User: An aspartate sits exposed on a target helix, among hydrophobic and basic neighbours. How does the binder meet it? The target is the nucleotide modification associated domain-containing protein of Thermoanaerobacter thermohydrosulfuricus.

Target: MNEMQISKQEEFGKTRIVEITDKHLYEEIVKELYDIYKRKNHDYGDSFSIVYKKFGLQSAVIRLWDKLLRLETLLNAEAQVDESIEDTLKDIANYAILTLMELKKSNKSYLQL

Starting minibinder: DPIDIESLIRNPLTPDERRRVIAIARRPPHPDLLASYRLLAQAIESGDSKMAALALAIIEENQ

Predicted structure:
Amino acid sequence: MNEMQISKQEEFGKTRIVEITDKHLYEEIVKELYDIYKRKNHDYGDSFSIVYKKFGLQSAVIRLWDKLLRLETLLNAEAQVDESIEDTLKDIANYAILTLMELKKSNKSYLQL
Amino acid sequence: DPIDIESLIRNPLTPDERRRVIAIARRPPHPDLLASYRLLAQAIESGDSKMAALALAIIEENQ
């Protein structure tokens, strides 16, 4: 590969590396969320769904509100709390996903068996 | 109705729910449950048993 081809491939490669890095990061976070979901489901059962069936969307809103207030507390802390912020954001994301799962189950497309 | 609604909801909690509230109140507050604690307090003040049951379910799940 000559020097001109290497330079053009480096420029194209940097663009592709950025795109692949962003895609990989998104996929990595989604995998982490699924691992958290599996662990919590194994340890605690489907308590989110049980509570949601009794109380509806309000239960999800309160859980999300709990996490948002926790996040606000962490932002006002004087110590570095980056790991706790990430954990709180993952909990928020999983509550949103779990709520979407309940909404989809209610639309009967997943229960037509 | 001659019965005052406030007198009927002055103790809106079942005996079981009251015991659960007392148990929660004896523990240090969990920093991740601030909205749930507020909901429980509102439920007790307003006599809303359904709201209290929701708050209790969430709080106890995280104990």

Advisor: All structures and binding outcomes here are computed predictions, not measurements. That aspartate, target D66, hydrogen-bonds to the start of the binder's third helix. The preceding loop meets target K67 and R70, while the fourth helix covers target F55 and I62. Each mutant is compared with the reference, the best design so far. Residues are the binder's unless assigned to the target.

User: What do D32G and S36Y do?

Advisor: The mutant is a far poorer predicted binder. In the reference, loop residue D32 forms salt bridges with target K67 and R70, and S36 in helix 3 hydrogen-bonds to target D66. The mutant cannot be placed reliably; lost charge or crowding by tyrosine could be responsible.

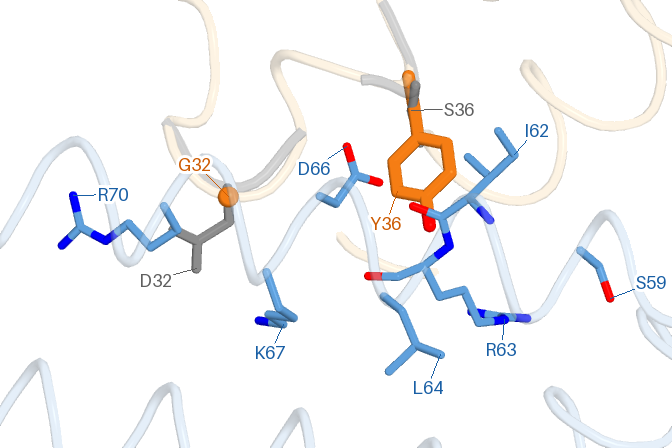
D32G and S36Y on the earlier pose near target D66, K67 and R70, with old side chains gray, new ones orange and target residues blue. The close-ups each come from a single predicted structure, whose polar contacts are dashed; only those that persist from model to model count as bonds in the text.

User: And R38M with I58A?

Advisor: It comes out far behind in the prediction. R38 in helix 3 only grazes target W65 and L69, whereas I58 in helix 4 rests against target I62 and R63. Alanine may leave a gap, though the new arrangement is uncertain.

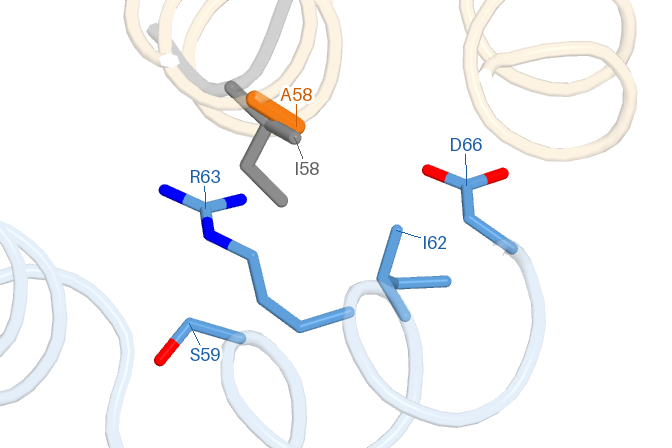
I58A beside target I62 and R63.

User: What about L33N and K50R?

Advisor: This is a better predicted binder and becomes the reference. Loop position 33 still just brushes target D66. In helix 4, R50 keeps lysine's contact with target F55 and adds a hydrogen bond to the backbone of target K54. That may help, but neither replacement is tested alone.

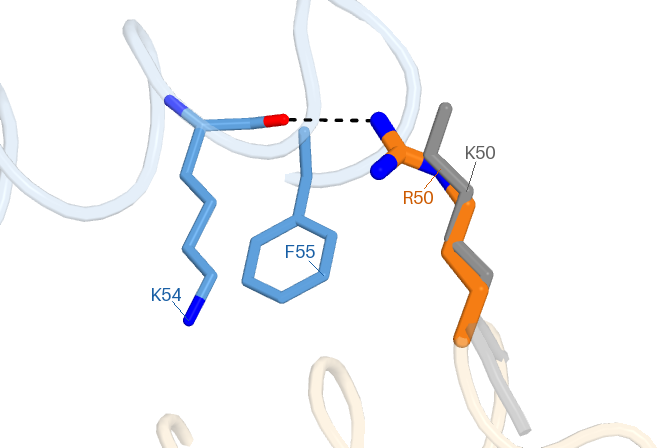
K50R beside target K54 and F55.

User: How do R38A and L54F fare?

Advisor: A much weaker binder is expected. R38 is peripheral, but L54 in helix 4 nestles among target F55, Q58 and S59. A rigid ring may fit badly there, although no dependable pose emerges to show it.

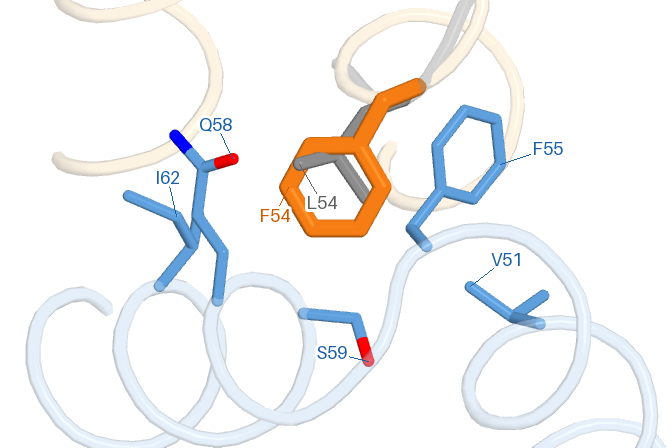
L54F on the earlier pose, near target F55, Q58 and S59.

User: And S36N with R50A?

Advisor: The prediction puts it far behind, with its placement unresolved. Alanine gives up arginine's reach to target K54 and F55, and asparagine may be too long to reproduce serine's hydrogen bond to target D66.

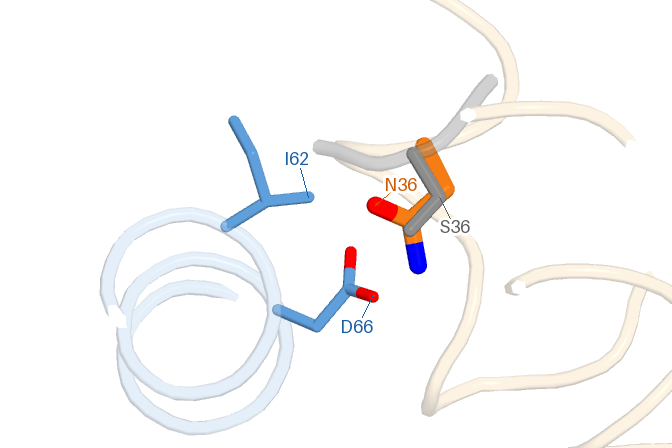
S36N on the earlier pose, near target I62 and D66.

User: What happens with I58H and E61D?

Advisor: These helix 4 replacements give a far poorer predicted binder with no trustworthy pose. Histidine brings polarity where I58 meets target I62 and R63, and aspartate may fall short of the salt bridge E61 makes with target R63.

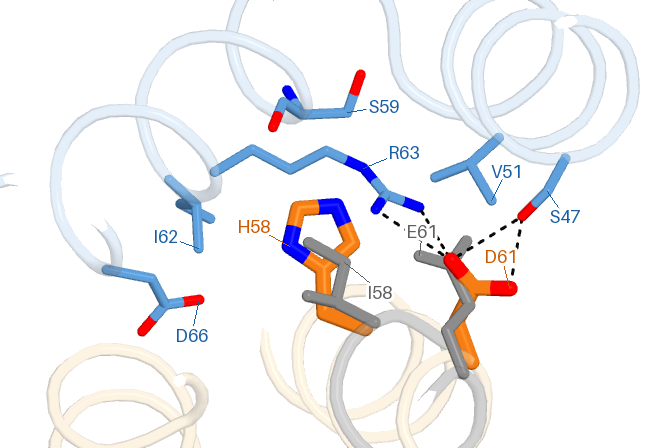
I58H and E61D near target S47, I62 and R63.

User: How about A53Y and L54K?

Advisor: Binding is expected to be much weaker. Both original residues lie against target F55 from helix 4. The new contacts are uncertain, but tyrosine adds bulk and lysine adds charge to a hydrophobic contact that may tolerate neither.

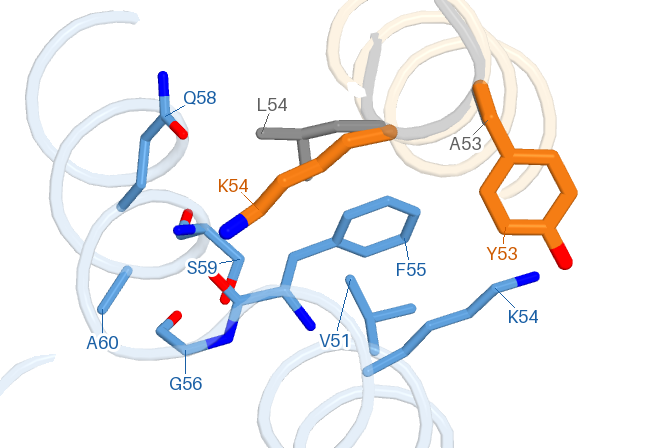
A53Y and L54K on the earlier pose, around target F55.

User: What do S7R and V21L change?

Advisor: The mutant comes out ahead in the prediction, and both replacements carry forward. Neither position, in helices 1 and 2 respectively, touches the target steadily before or after. Elsewhere, E6 gains a salt bridge with target K54, I9 meets target F55, and N33 hydrogen-bonds to target D66. The effect looks indirect, perhaps a shift in how the helices sit.

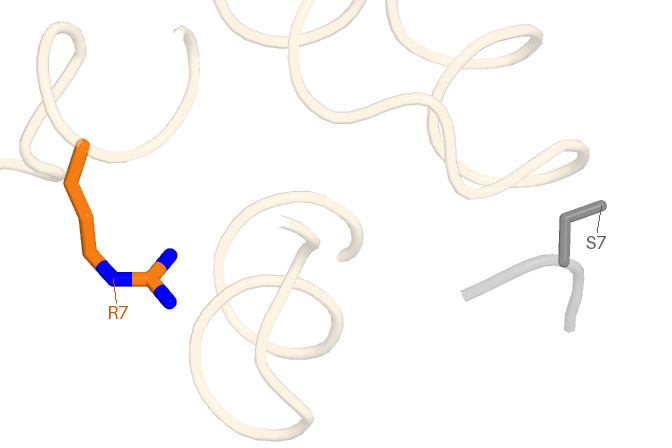
S7R, with the old binder laid onto the new pose.

User: And N33G with R50W?

Advisor: It is a poorer predicted binder. Glycine drops the hydrogen bond to target D66. Tryptophan lies against target F55 and Q58 but loses the bond to the backbone of target K54. The ring's packing apparently fails to make up for those polar contacts.

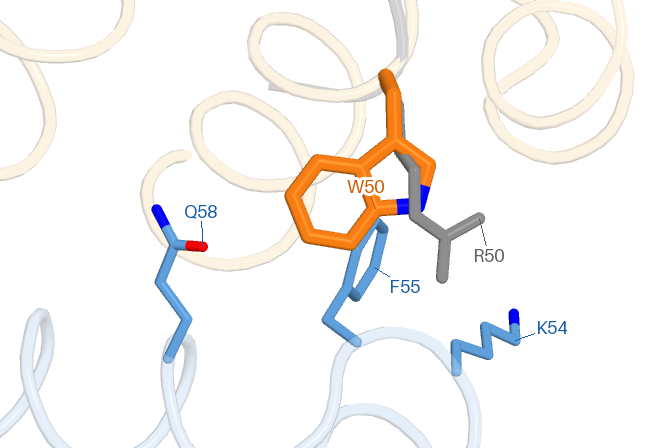
R50W beside target K54, F55 and Q58.

User: What about L34F with L54F?

Advisor: This falls far behind in the prediction and finds no reliable placement. L34, starting helix 3, normally touches target L69 and bonds through its backbone to target D66. A second setback involving L54F casts suspicion on that ring, without clearing L34F.

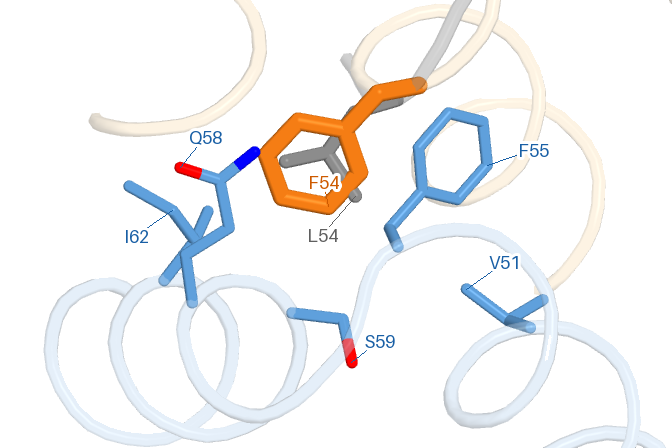
L54F among target F55, Q58, S59 and I62.

User: How do E6S and D32L fare?

Advisor: Much weaker binding is expected. The replacements remove the acids that pair with target K54 and R70, respectively. No clear pose results, which suggests that charge pairing helps position the binder.

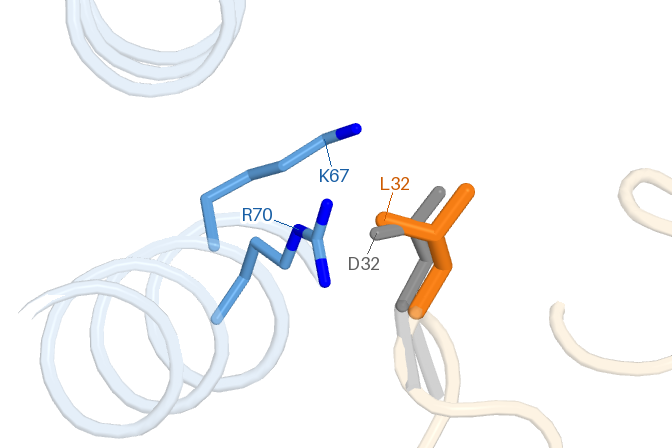
D32L near target K67 and R70.

User: And P31D with A53V?

Advisor: The result is a far poorer predicted binder. Loop residue P31 leans on target R70, whereas aspartate only skims target R70 and T73. Valine keeps alanine's contact with target F55, but E6 and I9 lose their hold on target K54 and F55. Its extra bulk may displace helix 1.

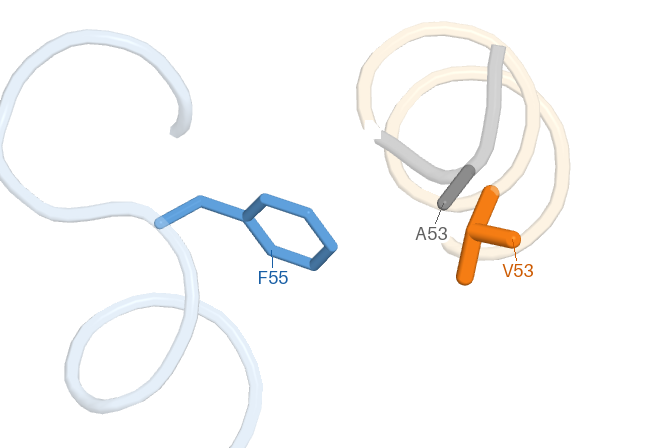
A53V beside target F55.

User: What follows from L34R and R50L?

Advisor: The mutant lands far behind in the prediction. R34 stays against target L69 and hydrogen-bonds to that residue's backbone and to target T73, but positions 33 and 34 lose their bonds to target D66. L50 retains target F55 without the bond to target K54. The new bonds seem a poor trade.

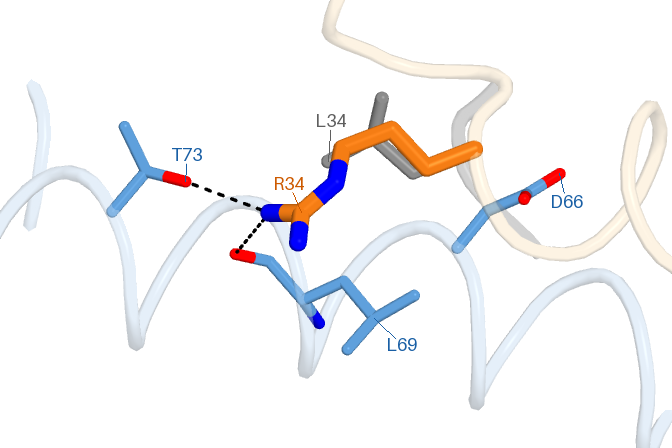
L34R near target D66, L69 and T73.

User: What about E6D and A35F?

Advisor: This mutant is expected to be a stronger binder and becomes the reference. D6 preserves the salt bridge with target K54. In helix 3, A35 touches target W65 and D66; phenylalanine also reaches target I62 and L69. L54 gains target I62, while L34 loses its backbone bond to target D66. Covering more hydrophobic surface plausibly helps, though E6D may contribute.

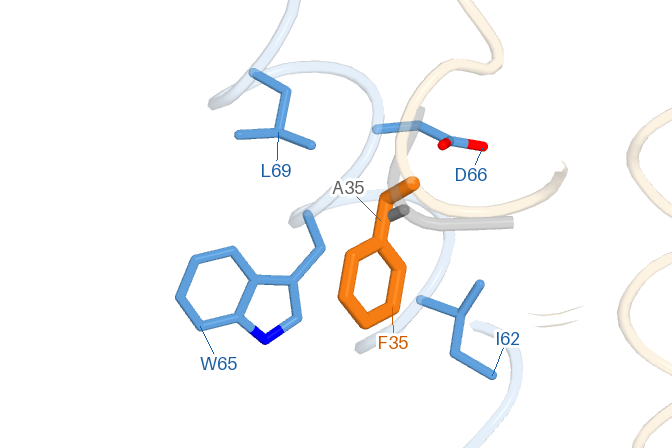
A35F among target I62, W65, D66 and L69.

User: And D6E with L54A?

Advisor: It comes out behind in the prediction. The restored glutamate makes no steady contact this time. Alanine keeps target F55 but leaves target Q58, S59 and I62. Although I58 picks up target S59, the lost packing or lost salt bridge probably outweighs that.

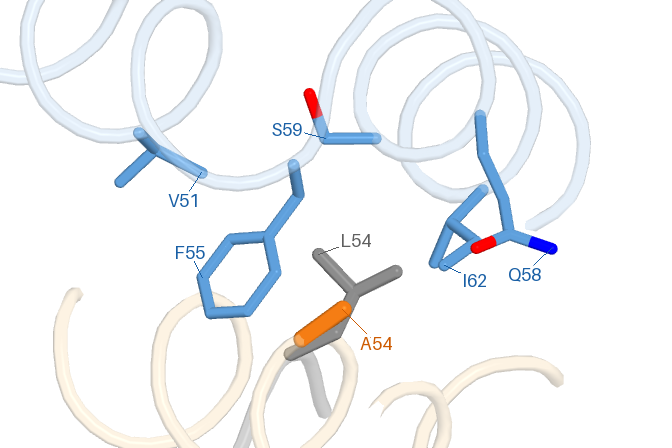
L54A near target F55, Q58, S59 and I62.

User: How about L54H and A57G?

Advisor: They make a far poorer predicted binder. Histidine touches the same residues as leucine, and position 57 still grazes target V51, so the contacts do not explain it. Burying a polar ring, or loosening helix 4 with glycine, might.

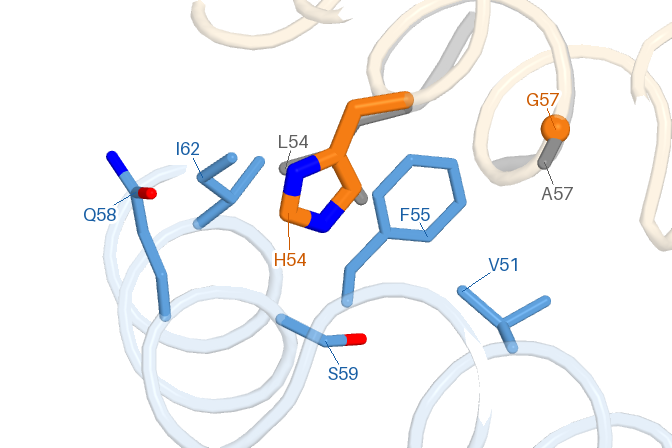
L54H and A57G near target V51, F55 and I62.

User: What do D6N and D32S do?

Advisor: A weaker binder is expected. The salt bridge to target K54 becomes a hydrogen bond, and serine scarcely reaches target K67 and R70. Neutral groups seem to suit these basic partners less well.

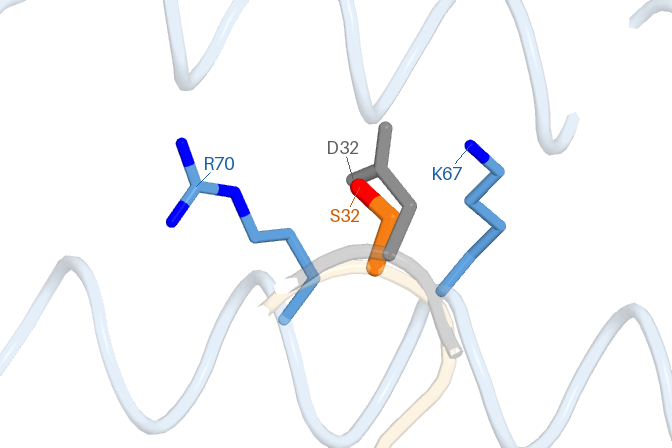
D32S near target K67 and R70.

User: And I9F with D32E?

Advisor: The prediction leaves it far behind. F9 meets target K54 and F55 as isoleucine does, while E32 keeps the salt bridges to target K67 and R70 and adds packing against the latter. The contacts offer no explanation; either larger side chain might strain the fit.

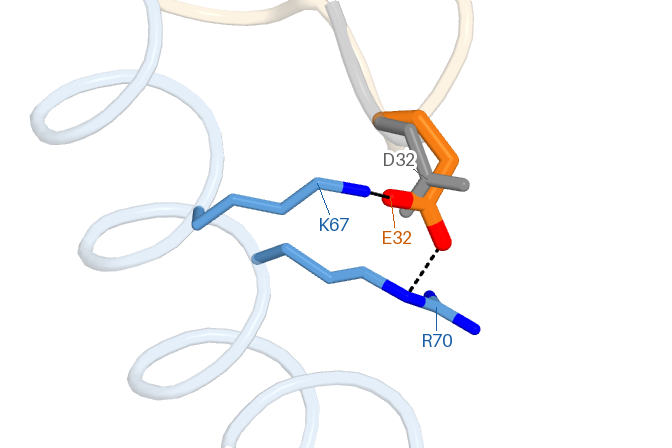
D32E beside target K67 and R70.

User: What happens with S36Y and I58E?

Advisor: It is expected to be a much weaker binder. Tyrosine touches target D66 without serine's hydrogen bonds, and the loop loses contacts with target D66, K67 and R70. E58 trades target I62 for target V51 and a salt bridge with target R63, while R50 gains a bond to the backbone of target F55. These gains apparently cannot offset the disruption.

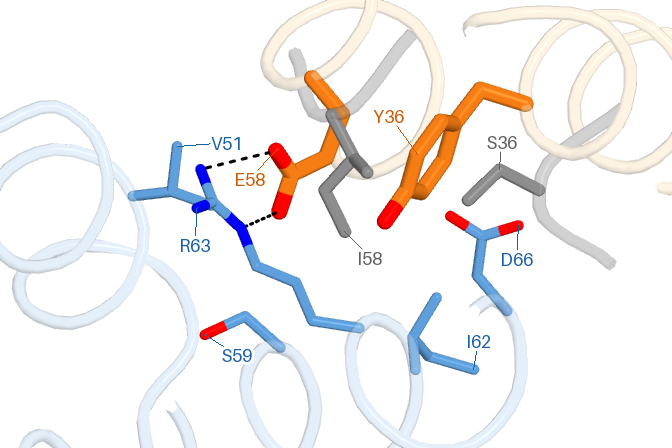
S36Y and I58E near target V51, I62, R63 and D66.

User: Which design is best overall?

Advisor: The one carrying E6D, S7R, V21L, L33N, A35F and K50R. It is a far better predicted binder than the start, with a confidently modelled interface.

Its sequence: DPIDIDRLIRNPLTPDERRRLIAIARRPPHPDNLFSYRLLAQAIESGDSRMAALALAIIEENQ

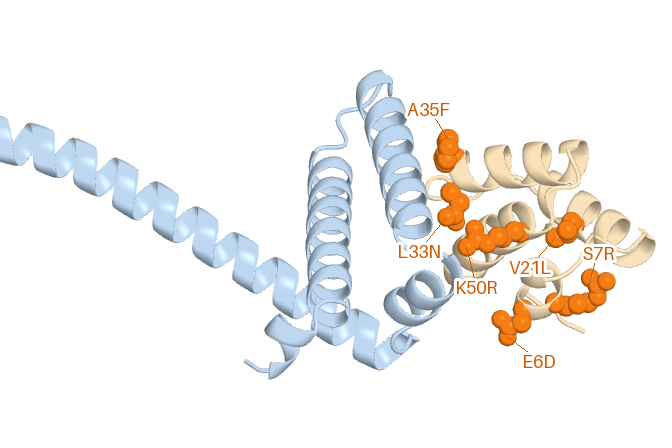
The final complex, with the target pale blue, the binder pale orange and side chains changed from the start as orange spheres.

User: What does this target want from a binder?

Advisor: Around target D66, the predictions favor small hydrogen-bonding side chains, N33 and S36, supported by the backbone of helix 3. Beside them, aromatic F35 and aliphatic L34 and L39 cover the patch formed by target I62, W65 and L69.

Along target F55 and I62, they favor a small A53 and aliphatic I9, L54 and I58, with R50 reaching the backbone of target K54. Acids suit the basic rim: D6 for target K54, E61 for target R63, and D32, next to P31, for target K67 and R70.

Because replacements come in pairs, individual preferences remain inferences. Still, the predictions argue against neutralizing positions 6 and 32, enlarging 36 or 53, or putting smaller, polar or aromatic side chains at 54 or 58.